Side-chain replacements in a minibinder against a bacterial glutathione peroxidase

Target sequence: MTRVYDFEAQTIQGKTVSLKEFEGKAMLIVNTASACGFTPQFAGLEDLHKEYGDRGLVVLGFPCNQFGAQDSGSNDEISSFCQLNYGVSFPMMAKIEVNGSDAHPLYQWLVKEAPGLLGTKAIKWNFTKFLIGKDGQVLKRYAPTDTPASLAKDIEAALA

Starting binder sequence: MKKIYEFNADESLENDELEQEFYKILDEILKEAAKYEEFKATIKYGDKEKNRFLAKLKAIKLSKIKTFIIKGKKYKQKVILTDDKIELKIKEIN

The site on the glutathione peroxidase consists mostly of loops, taking in target residues A35 to P40, Q70, L117 to N126 and A143 to T147. The 94-residue binder lays its first helix across this surface, with its second helix alongside.

All structures and outcomes here are computed, and none comes from a binding experiment. Each round alters the baseline, meaning the best design so far, and is judged against it.

Round 1. How would L26→H change the interaction with the target?

Prediction: It would weaken it. L26, on the binder's first helix, rests against target F38, and with histidine the binder has no reliable placement. A polar ring is probably a poorer partner for phenylalanine than leucine is.

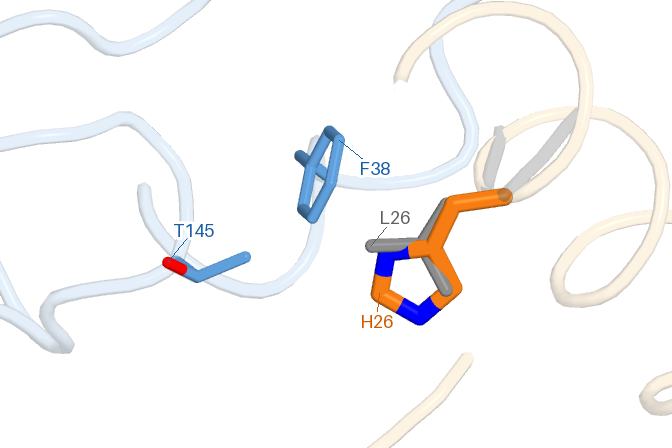
L26→H beside target F38 and T145, with the old side chain gray, the new one orange and target residues blue. These views use one predicted model apiece and draw its polar contacts as dashes; the description keeps to bonds found in a majority of the models.

Round 2. Is D16→L likely to hurt the interaction?

Prediction: No, it probably stays about the same, and the baseline is retained. On the first helix, D16 hydrogen-bonds to target T120 and forms a salt bridge with target K124. Leucine gives up both bonds but still lies against target A122 and K124, while binder K31 gains contact with target G37. Nonpolar packing may offset the loss.

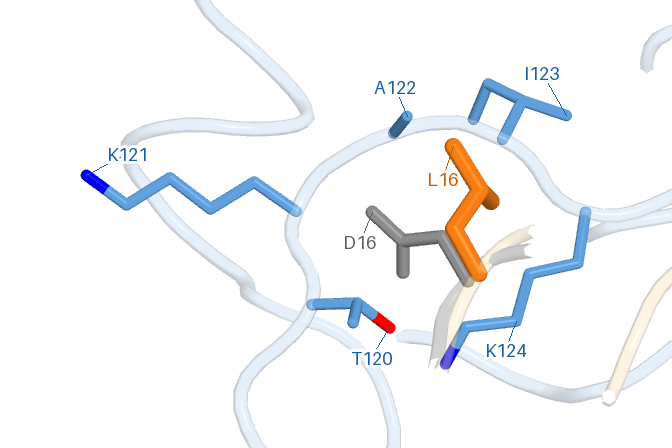
D16→L beside target T120, A122 and K124.

Round 3. Where should E19→Q rank against the baseline?

Prediction: Far below it. E19, on the first helix, forms a salt bridge with target K124, and the variant cannot be placed with confidence. Glutamine has nearly the same shape but is neutral, which suggests that the charge matters.

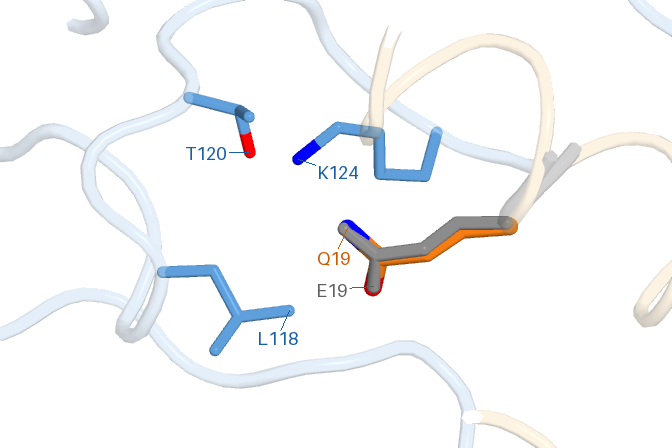
E19→Q laid onto the earlier design's pose, near target L118, T120 and K124.

Round 4. After D27→E, how well does the binder bind?

Prediction: Probably far less well. From the first helix, D27 hydrogen-bonds to the target's Q70 and G37 backbone and touches its W125. Glutamate leaves the binding arrangement uncertain. The charge is unchanged, so the extra carbon likely spoils the hydrogen-bond geometry.

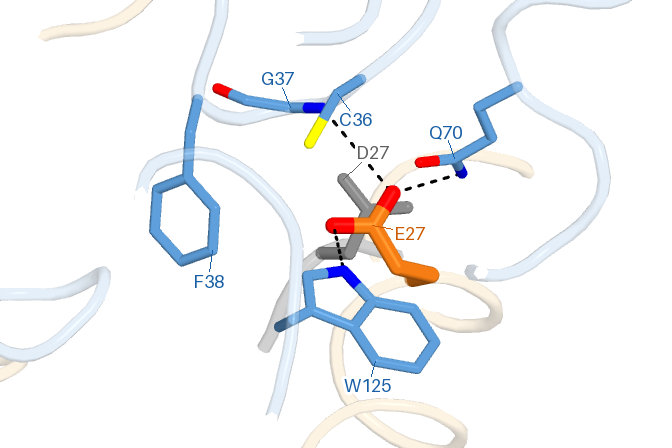
D27→E among target G37, Q70 and W125.

Round 5. What would K61→E do to the interaction?

Prediction: It would strengthen it, and E61 enters the baseline. This second-helix position trades a salt bridge with target D146 for a hydrogen bond and packing with target T145, and binder K31 gains contact with target G37. A carboxylate can accept a bond from threonine, which may suit this spot better than the original charge pair.

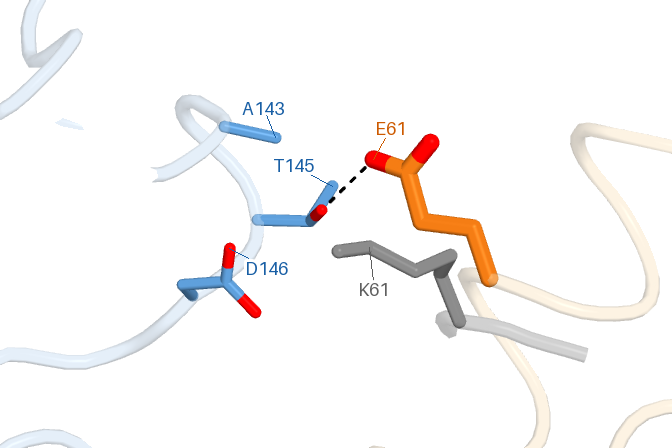
K61→E beside target A143, T145 and D146.

Round 6. Is N15→W + K31→Q likely to harm binding?

Prediction: No, it should help, and both first-helix replacements are carried forward. N15 only grazes target L118 and T120, whereas tryptophan sets its broad ring against L118. Q31 loses lysine's hydrogen bond to the target's A35 backbone but stays against its C36 and G37. Binder E19 also gains contact with target L117. Covering the target's leucines may explain the gain, though neither replacement is tested alone.

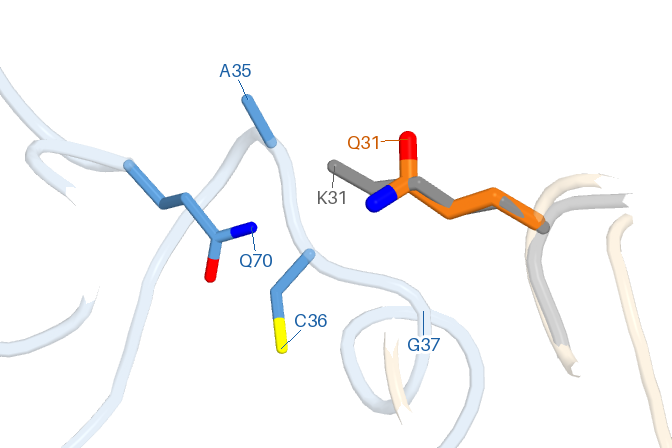
K31→Q near target A35, C36 and G37.

Round 7. How should L26→V + K58→R rank against the baseline?

Prediction: Far below it. V26 on the first helix still meets target F38, and R58 on the second settles against target L117, which lysine hardly reaches. These contacts do not explain the drop, and the two effects cannot be separated.

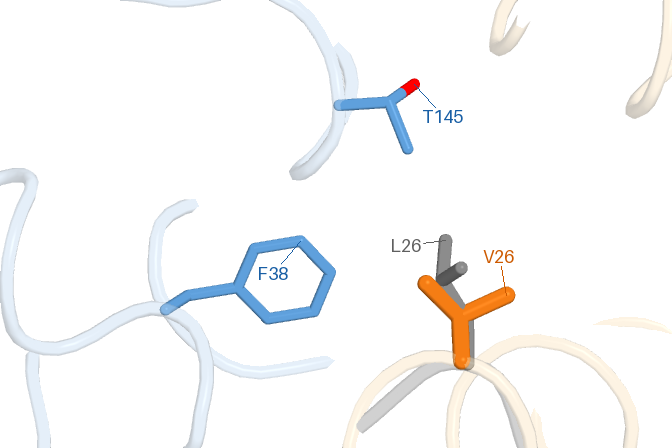
L26→V beside target F38 and T145.

Round 8. How well does the design bind after K24→L?

Prediction: Probably less well than before. Both side chains lean on target W125 from the first helix, so the contacts give no clear cause. Lysine's flexible chain and positive charge may suit the aromatic ring better.

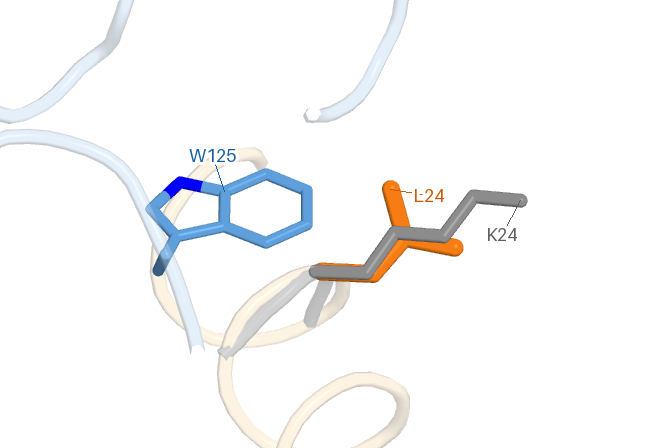
K24→L beside target W125.

Round 9. How would E61→A affect the interaction?

Prediction: It would weaken it. Alanine on the second helix scarcely reaches target T145 and loses the hydrogen bond, while binder E19 loses contact with target L117. This supports the idea that glutamate contributes through its bond to T145.

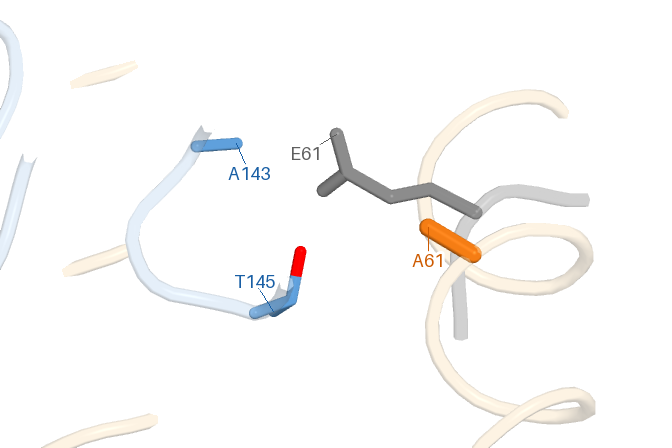
E61→A near target A143 and T145.

Round 10. Is L30→W + E61→Y likely to hurt the interaction?

Prediction: Yes, and badly. W30 on the first helix keeps leucine's contacts with target G37 and F38, but Y61 only brushes target T145, without the hydrogen bond. Binder Y23 gains contact with T145, while binder Q31 and I70 lose target C36 and P40, respectively. The bulky rings may shift the binder, though neither can be blamed alone.

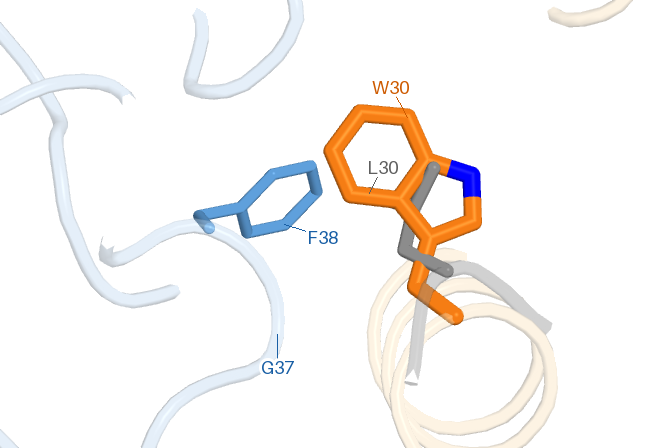
L30→W beside target G37 and F38.

Round 11. Where does D16→E rank relative to the baseline?

Prediction: Far below it. In this baseline, binder D16 nestles against target T120, A122 and K124, and glutamate yields no dependable pose. Negative charge is evidently not enough, and the longer side chain may put it in an unsuitable place.

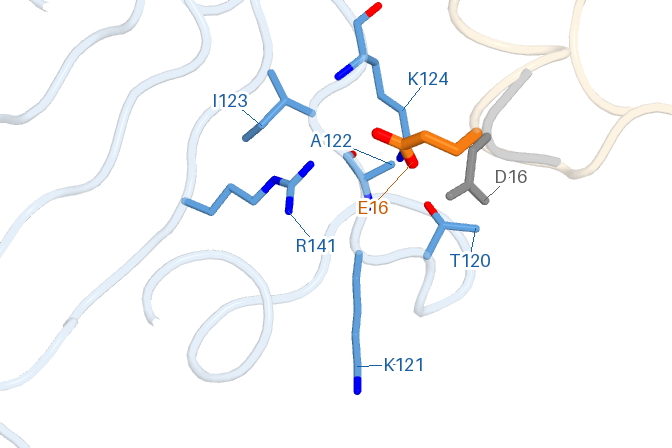
D16→E laid onto the earlier design's pose, near target T120, A122, K124 and R141.

Round 12. After D16→S, how well does the binder bind?

Prediction: Probably far less well. Aspartate's packing against target T120, A122 and K124 gives way to an uncertain placement. Since leucine is tolerated in the starting design, serine may fall short by offering neither a well-placed charge nor much nonpolar surface.

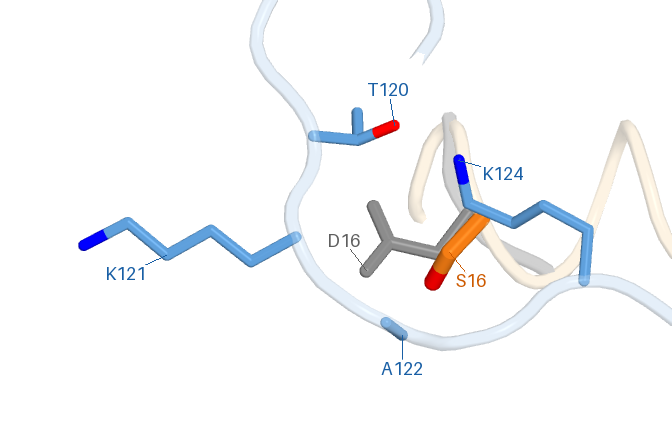
D16→S laid onto the earlier design's pose, near target T120, A122 and K124.

Round 13. How would I65→L change the interaction?

Prediction: It would strengthen it, and L65 joins the baseline. This binder loop residue touches target T145 both before and after, so the contacts leave the gain unexplained. Leucine's different branching may fit the loop more comfortably.

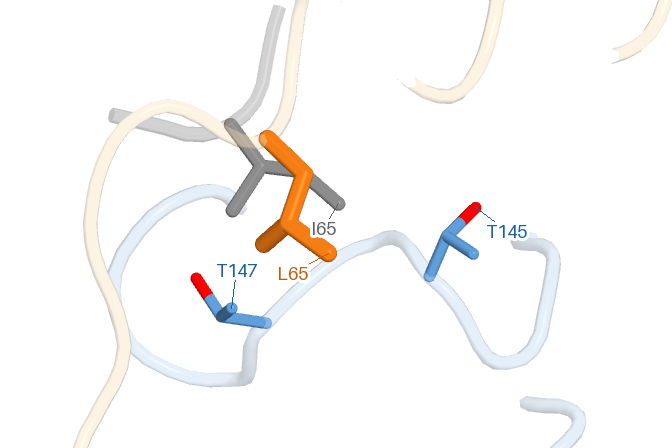
I65→L beside target T145 and T147.

Round 14. Is L62→F + I86→L likely to impair binding?

Prediction: Yes, it likely weakens it. On the second helix, F62 presses against target T145, which leucine only skims, but binder L57 loses contact with target L118. Position 86, on a binder strand, has no lasting target contact in either form. The lost packing may outweigh the new.

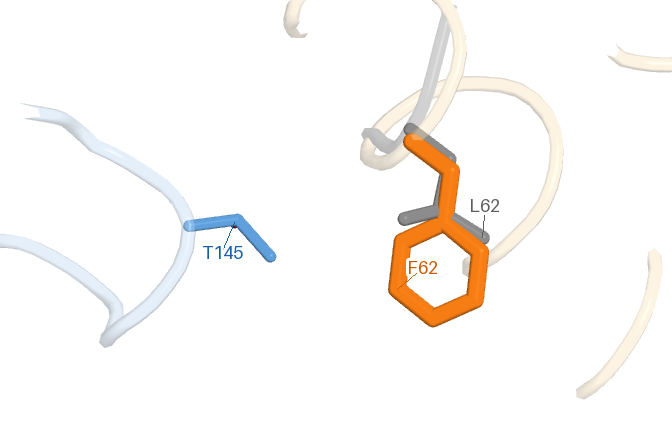
L62→F beside target T145.

Round 15. How should K50→R + L62→F rank against the baseline?

Prediction: Far below it. Neither residue at second-helix position 50 holds a contact with the target. F62 again meets target T145 as binder L57 loses target L118. The repetition casts suspicion on phenylalanine, but it is never tested alone, and the contacts do not explain the larger drop.

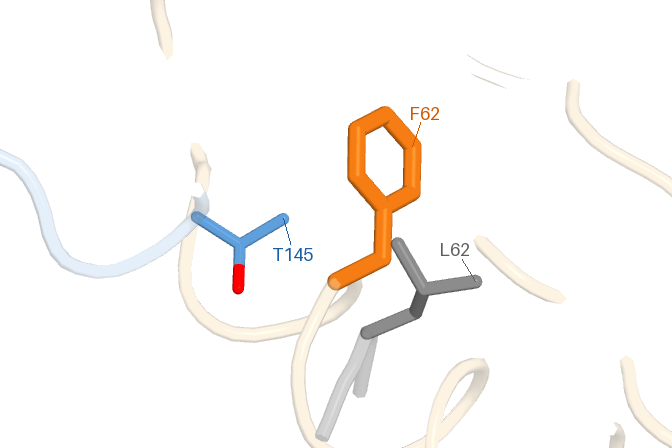
L62→F with target T145.

Round 16. How well does the design bind after D16→S + E61→L?

Prediction: Probably less well than before. S16 still touches target T120 and K124 but loses the hydrogen bond and salt bridge that aspartate makes with them in this baseline, along with contact to target A122. L61 gives up the bond and packing with target T145. Either loss of polar bonding could contribute.

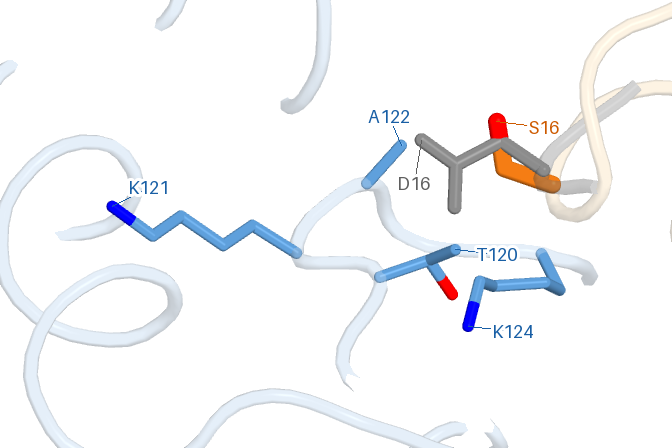
D16→S beside target T120, A122 and K124.

Round 17. What would Y23→E + L30→I do to the interaction?

Prediction: It would weaken it greatly. On the first helix, Y23 lies against target K124, W125 and P144, and L30 covers target G37 and F38. The variant has no trustworthy pose. Exchanging an aromatic ring for a charge is a plausible cause, though isoleucine's branching could also matter.

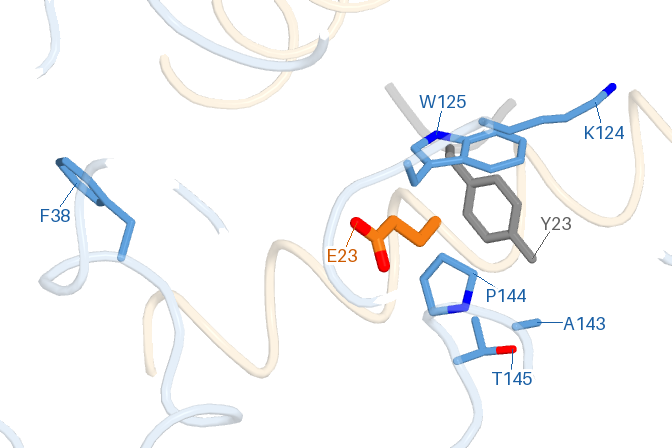
Y23→E among target K124, W125 and P144.

The best design overall carries N15→W + K31→Q + K61→E + I65→L. It is predicted to bind far better than the starting design, with a confidently modelled interface.

Final binder sequence: MKKIYEFNADESLEWDELEQEFYKILDEILQEAAKYEEFKATIKYGDKEKNRFLAKLKAIELSKLKTFIIKGKKYKQKVILTDDKIELKIKEIN

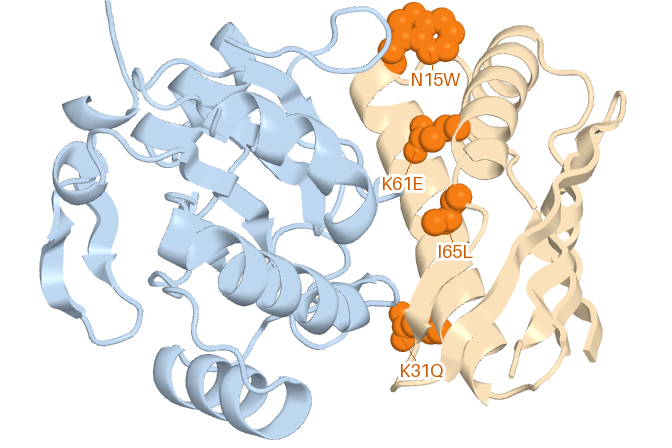
The final complex, with the target pale blue, the binder pale orange and side chains that differ from the start as orange spheres.

The predictions favor a first helix with precisely placed acids: D16 and E19 at target K124, and D27 hydrogen-bonding to target G37, Q70 and W125. Around them, binder Y23 and K24 supply a ring and a long chain against target W125, while binder L26 and L30 give target F38 nonpolar partners. Binder W15 and Q31 are favored as a pair, the former joining binder F53 and L57 around target L118. At target T145, the preference is for a hydrogen-bonding glutamate at binder position 61 and leucine at 65.

On the binder, the predictions argue against neutralizing E19, lengthening D27, placing histidine at 26 or leucine at 24, and removing E61's hydrogen bond. Position 16 tolerates leucine in the starting design but fares much worse with glutamate or serine later. Larger rings at 30, 61 and 62, and the replacements L26→V and Y23→E, also call for caution, although that evidence comes only from paired changes.